How do you grip a surface where greasy side chains sit among lysines and arginines? That is the problem posed by this largely helical site on the addiction module toxin RelE. A binder has to cover the hydrocarbon while leaving the charged groups with water or a polar partner.

The target sequence is: MKYKIKFKKSVIRDLRKITKPEVEKLLKQITQNLPSETKRCPKLKDRFKGLRKYRIGNYRIIFVLLENTVLITRISHRKDIYKKL

The starting nanobody is: QVQLQESGGGLVQPGGSLRLSCAASGSTSNILAIGWYRQAPGKQRELVAAITSGILIMYADSVKGRFTISRDNAKNTVYLQMNSLKPEDTAVYYCTASLYRSDPEYWGQGTQVTVSS

Here is the predicted structure of the unmutated complex.
Amino acid sequence: MKYKIKFKKSVIRDLRKITKPEVEKLLKQITQNLPSETKRCPKLKDRFKGLRKYRIGNYRIIFVLLENTVLITRISHRKDIYKKL
Amino acid sequence: QVQLQESGGGLVQPGGSLRLSCAASGSTSNILAIGWYRQAPGKQRELVAAITSGILIMYADSVKGRFTISRDNAKNTVYLQMNSLKPEDTAVYYCTASLYRSDPEYWGQGTQVTVSS
């Protein structure tokens, strides 16, 4: 586990739409589990070059994998993923 | 409902250091993120750093490696350690709090940081 987790400003706005208990669960699972899963996460289709998704329940964590960083760009409900990319 | 008190601003020479503090009071259990914005004269406000109630941390590219945001949960206080300060870091620095469920953001009064030889 050597990836540093960073997030874009848009993630703060995404998280404000989610209840506090769910945000706390999401952030815990992101920090504990995502660094070990990075390259195993499926890539999004071509027009979203470089983006990958990580599933936590009904939520999708959208991120790009940089040299030593997981940069989280969006957190959305699975029903909304295509509306906000 | 949330009050934010900044401190630690001042005048410093280039290459110097300052530590800003943001103490939160009131209904702090609903704070999602505490962050720092800055605004130089004639420029737009820019987000400098933010920290969530978890461990997710964000920095603007312009301050990476020089600024460190940290949190003391027991004191409900967030710190911004600013090292290797440059004249372009001169600005009013505002502490902000973002709450769950789309409430308006709360802003402190601002603290002046001036980096001048």

Numbering runs sequentially along each chain, not by an antibody scheme. Every structure and binding effect here is a computed prediction, with no laboratory measurement behind it. Each round modifies the current lead, the best design so far, and is compared with it.

## Round 1: T52L

T52L, in the nanobody's CDR2, brings a predicted gain. The threonine only grazes target L27, whereas leucine rests against both L15 and L27. A longer, wholly nonpolar side chain probably suits this pair of helical leucines. Elsewhere, binder A33 picks up target I12, and binder S98 picks up target R16. This design becomes the current lead.

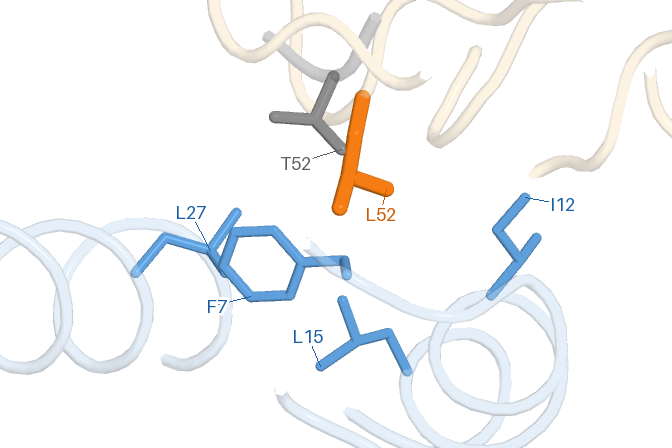
T52L beside target F7, I12, L15 and L27, with the old side chain in gray, the new one in orange and target residues in blue. Dashes in these pictures mark polar contacts in a single prediction; the description keeps to bonds found in a majority of the models.

## Round 2: R101Q

The calculation strongly disfavors R101Q in CDR3. Binder R101 shares a backbone-to-backbone hydrogen bond with target R16 and lies against the loop residues I18 and T19. With glutamine, no reliable binding arrangement emerges. Glutamine has the same backbone groups, so the cause may be its shorter reach or a change in the shape of CDR3.

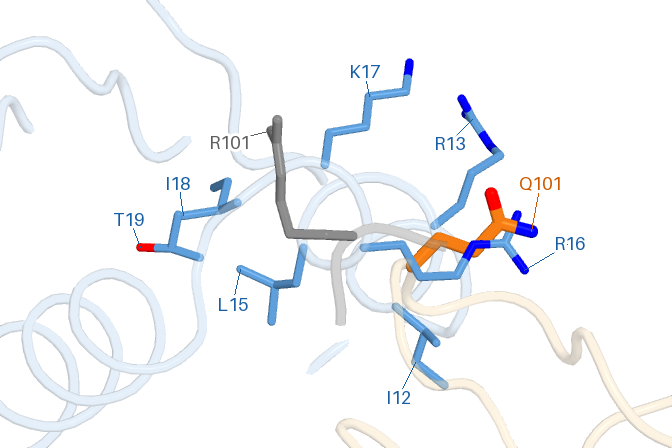
R101Q, overlaid on the earlier design's pose, near target R16, K17, I18 and T19.

## Round 3: L32R

L32R, in CDR1, gives a large predicted loss. The leucine nestles against target L15 and R16, and the arginine variant cannot be placed with confidence. Bringing a positive charge close to R16 may be costly in these surroundings. The lead keeps its leucine.

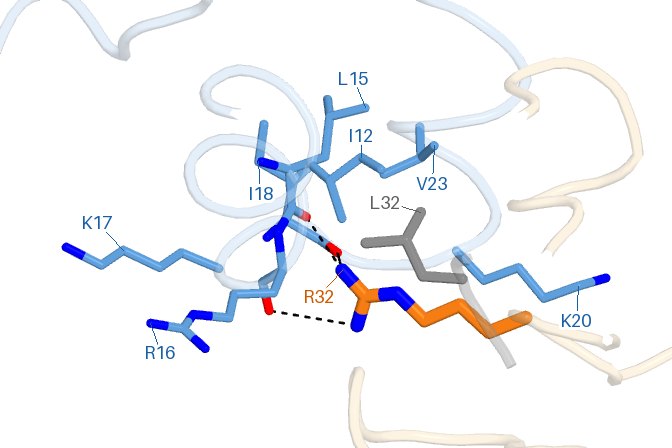
L32R with target I12, L15, R16 and V23.

## Round 4: L56V

Back in CDR2, L56V produces a large predicted gain. Leucine touches target F7, L27 and T31, while valine keeps only F7 and L27. Its binder neighbor I55, however, now lies along target E24, L27 and K28. The shorter side chain plausibly lets the loop settle more snugly against the helix, so giving up a contact can pay. V56 joins L52 in the current lead.

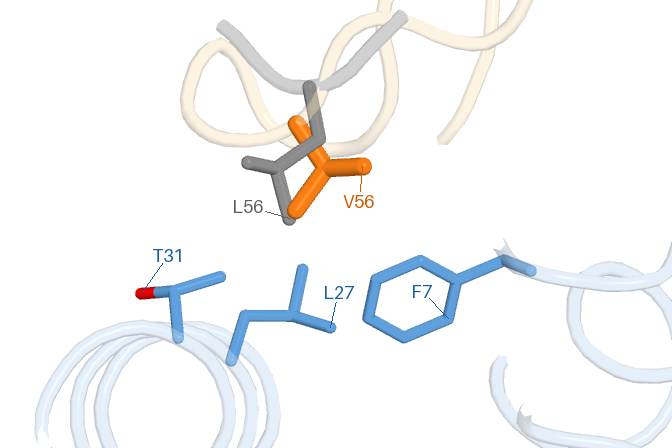
L56V next to target F7, L27 and T31.

## Round 5: R101Q

On the updated lead, R101Q is again a large predicted loss. Here the CDR3 arginine lies against target K17 and I18 and retains its backbone bond to R16. The glutamine version has no dependable pose, so the change in CDR2 does not appear to make R101 expendable.

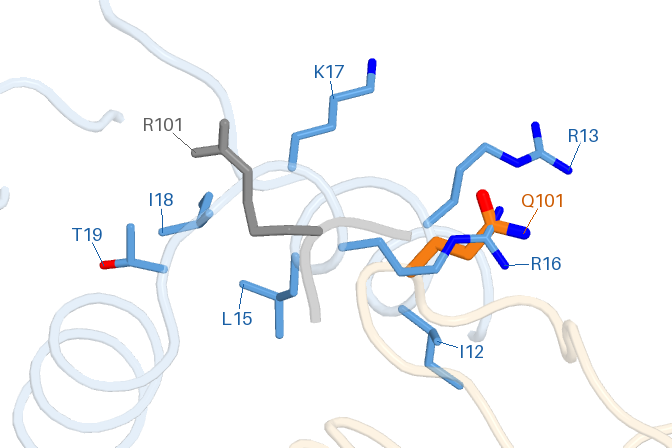
R101Q superimposed on the earlier design's pose, with target R16, K17, I18 and T19.

## Round 6: Y100S

Y100S, also in CDR3, is heavily disfavored by the calculation. Tyrosine covers target K20 and V23, but serine merely brushes I18, T19 and K20. Binder L32 gains a contact with V23, while binder A33 loses target I12 and R101 loses I18. An aromatic ring can lie across both a valine and the hydrocarbon stem of a lysine, and serine is probably too small to do that job.

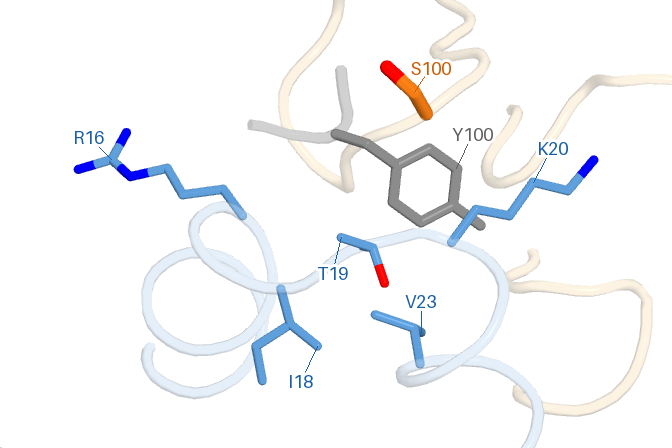
Y100S near target I18, T19, K20 and V23.

## Round 7: L32R

L32R, now alongside V56, again yields a large predicted loss. The CDR1 leucine still sits on target L15 and R16, and substituting arginine leaves the pose uncertain. The shorter side chain in CDR2 does not rescue this replacement.

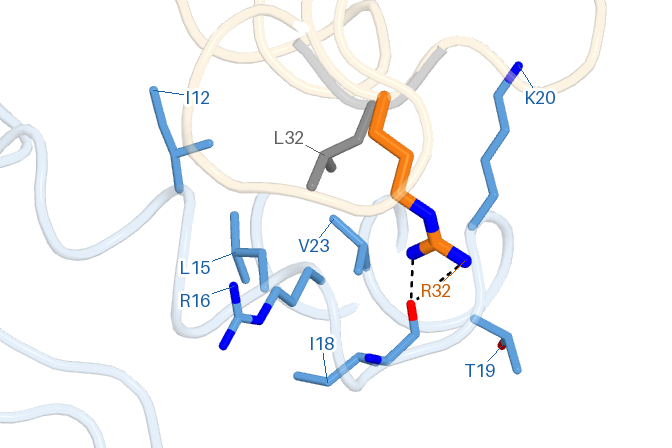
L32R among target I12, L15, R16, K20 and V23.

## Round 8: L32D

The opposite charge, L32D, is strongly disfavored too. Aspartate might seem a natural partner for target R16, yet the model finds no convincing complex. A short carboxylate is likely a poor substitute for leucine's contact with L15 and R16. A nearby positive charge does not guarantee a home for an acid.

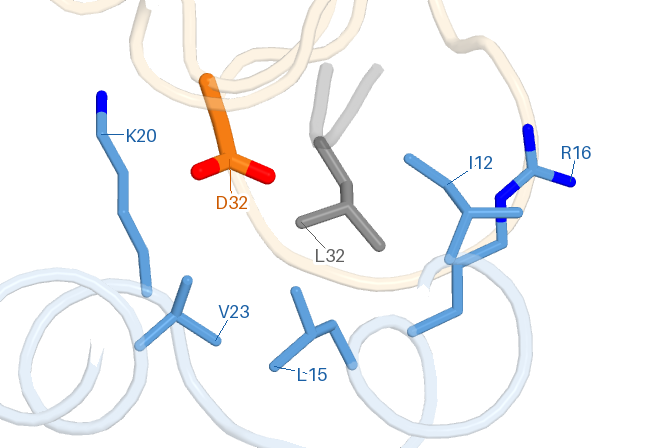
L32D with target I12, L15, R16 and V23.

## Round 9: L32R+R101Q

Combining L32R+R101Q results in a large predicted loss. The pair alters both the CDR1 contact with target L15 and R16 and the CDR3 contact with R16 through I18, and no trustworthy pose remains. Each replacement is disfavored alone, and there is no sign that they compensate for each other.

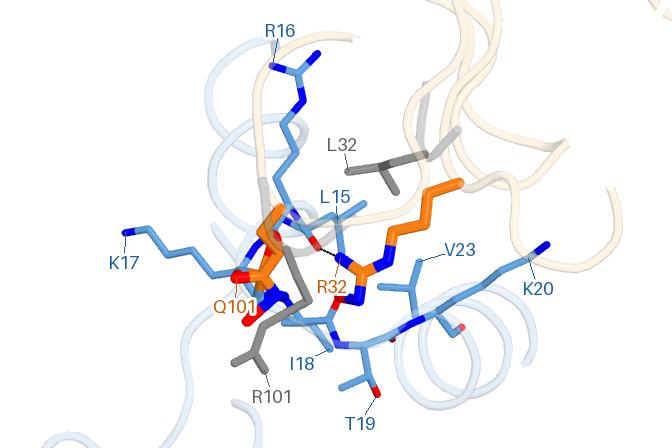
L32R+R101Q beside target L15, R16, K17 and I18.

## Round 10: S98N+R101Q

The calculation comes down heavily against the CDR3 pair S98N+R101Q. In the lead, S98 touches target R16, while R101 bonds to that residue's backbone and leans on K17 and I18. The variant has no well-defined placement. Because R101Q alone produces such a loss, this says little about asparagine at binder position 98.

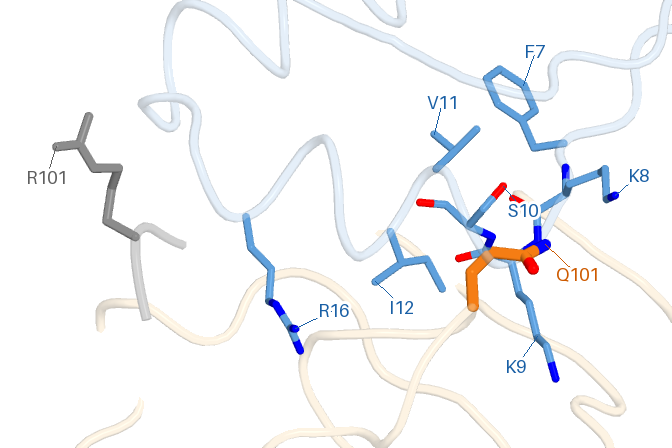
The R101Q replacement, laid onto the earlier design's pose, with target F7 through I12 and R16.

## Round 11: A33S+R101N

A33S+R101N is another large predicted loss. Serine adds a hydroxyl where CDR1's A33 meets the nonpolar target I12, and asparagine shortens the CDR3 side chain that lies on K17 and I18. Either could contribute, but without a credible pose or separate tests, their effects cannot be untangled.

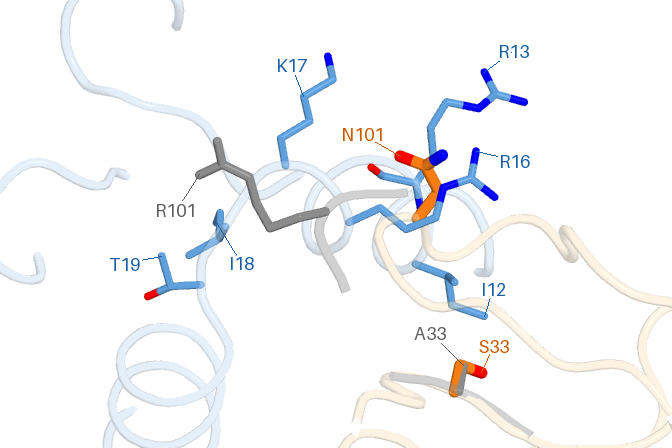
A33S+R101N overlaid on the earlier design's pose, near target I12, R16, K17 and I18.

## Round 12: D103S

D103S, in CDR3, makes essentially no predicted difference. The aspartate is only just in contact with target R16, and the serine version hydrogen-bonds to R16 through its backbone. The acid seems to contribute little in this lead, and the new bond brings no net benefit. D103 stays.

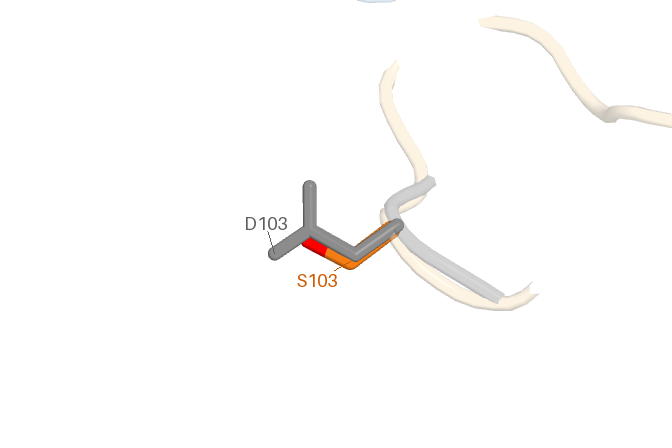
D103S, with no target residue close enough to be drawn.

## Round 13: E105V

The calculation is similarly indifferent to E105V in CDR3. Glutamate forms a salt bridge with target R16, which valine hardly reaches. Salt bridges exposed to water often add little, since both partners are well solvated when apart, and that may be the case here. The lead is unchanged.

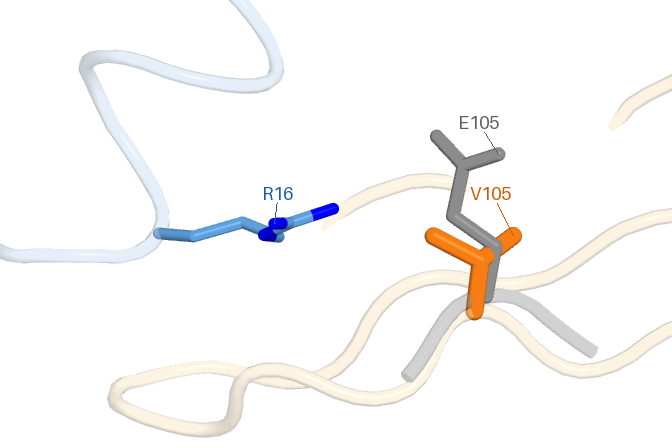
E105V next to target R16.

## Round 14: L32R+S98N

L32R+S98N is favored by the calculation. In CDR1, R32 preserves leucine's contacts with target L15 and R16 and adds a hydrogen bond to the backbone of I12. In CDR3, position 98 gives up its contact with R16, and the asparagine just grazes I12. Binder S102 gains a backbone-to-backbone bond with R16, whose salt bridge passes from binder E105 to D103.

Arginine's long stem can stand in for leucine while its tip donates a hydrogen bond. Yet L32R alone is a large predicted loss on this same lead, so N98 may help the loops rearrange to accommodate it. S98N is never tested alone, which leaves its own contribution unknown. Both replacements enter the current lead.

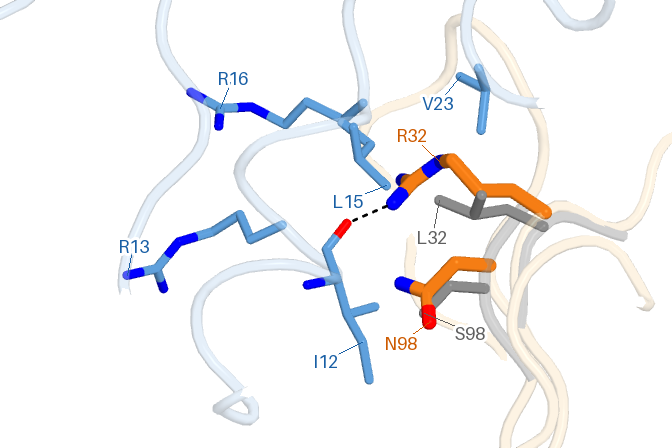
L32R+S98N with target I12, R13, L15, R16 and V23.

## Round 15: R32W+Y100Q

With R32W+Y100Q, the predicted loss is large. Rigid tryptophan replaces the CDR1 arginine that reaches target I12, L15 and R16, and glutamine removes the CDR3 ring from K20 and V23. The resulting pose is unreliable. Losing the ring echoes Y100S, though neither replacement can be singled out here.

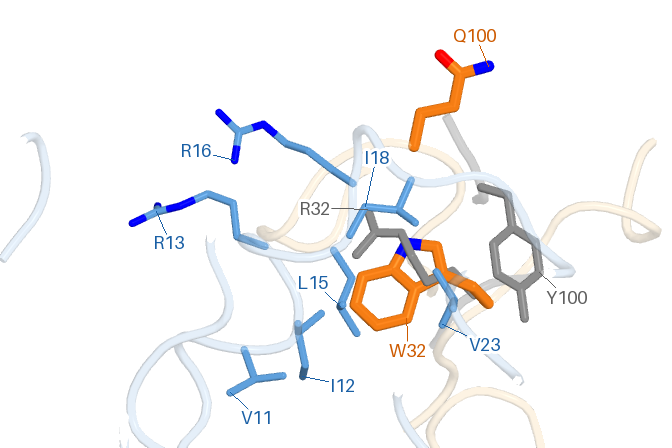
R32W+Y100Q superimposed on the earlier design's pose, near target I12, L15, R16 and V23.

## Round 16: V56L+S102T

V56L+S102T is strongly disfavored, and the model cannot settle on a complex. Leucine restores the bulk in CDR2 beside target F7 and L27, reversing an earlier predicted gain. Threonine adds branching next to the CDR3 backbone that bonds to target R16. Both are plausible costs, but this round does not separate them.

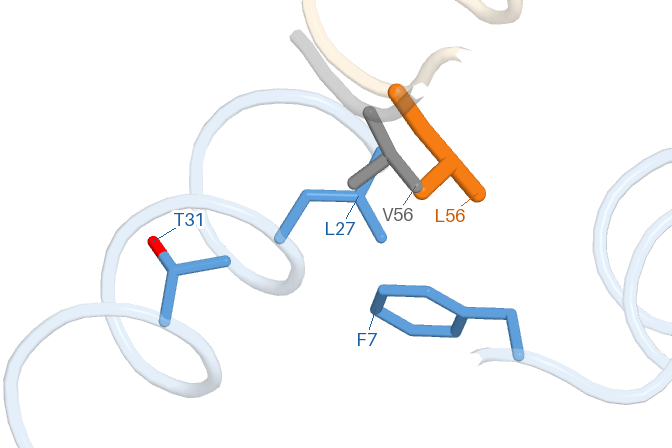
The V56L replacement beside target F7, L27 and T31.

## Round 17: S53F+N98H

A large predicted loss follows S53F+N98H. In the lead, CDR2's S53 lightly touches target V23 and L27, and CDR3's N98 lightly touches I12. With rings at both positions, no pose is convincing. Crowding is possible, but such faint contacts do not explain the result. The lead stands.

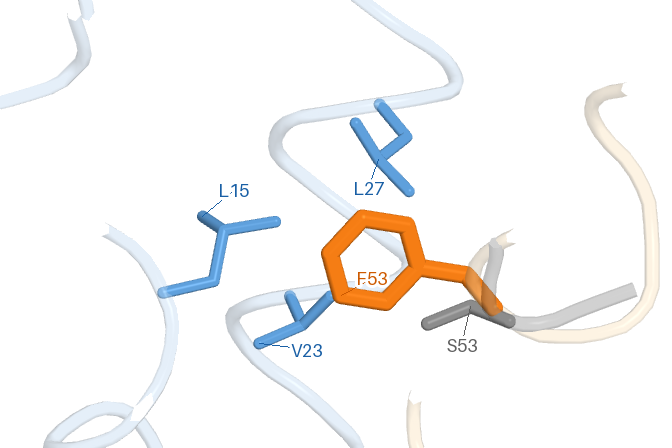
The S53F replacement, laid onto the earlier design's pose, with target L15, V23 and L27.

## What this target wants

The best design overall comes from round 14 and carries L32R+T52L+L56V+S98N. It shows a large predicted gain over the start, with a confidently modelled interface.

Its sequence is: QVQLQESGGGLVQPGGSLRLSCAASGSTSNIRAIGWYRQAPGKQRELVAAILSGIVIMYADSVKGRFTISRDNAKNTVYLQMNSLKPEDTAVYYCTANLYRSDPEYWGQGTQVTVSS

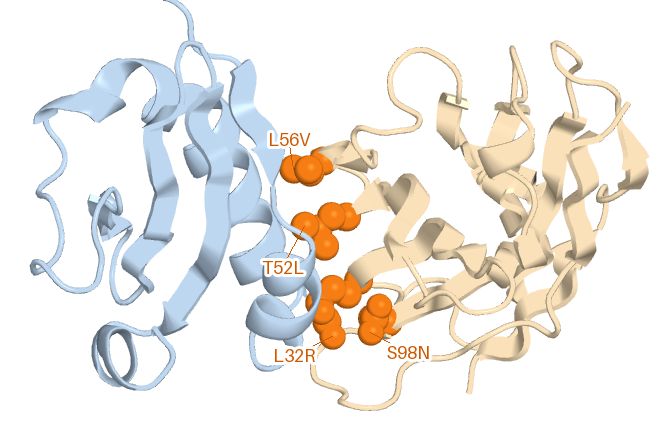
The whole final complex, with the target in pale blue, the binder in pale orange and side chains that differ from the start as orange spheres.

The predictions favor well-fitted nonpolar side chains in CDR2: leucine at binder position 52 for target L15 and L27, and the smaller valine at 56 for F7 and L27. Binder I55 and M58 extend this surface, and binder L47, S29 and D61 meet target K9, K20 and K6, respectively, although none of these five is tested by replacement.

In CDR3, they favor the Y100 ring over target K20 and V23, and the long R101 side chain along K17, I18 and T19, with binder R101 and S102 pairing with the backbone of R16. At binder position 32, they favor a side chain with enough hydrocarbon to cover L15 and R16: leucine, or better, arginine accompanied by N98.

The calculations argue against shortening Y100 or R101, putting aspartate at 32, introducing R32 on its own, or using leucine at 56. Removing either acid, D103 or E105, makes little predicted difference where tested. Despite this site's positive charge, the predictions favor close packing and backbone hydrogen bonds over simply offering it acids.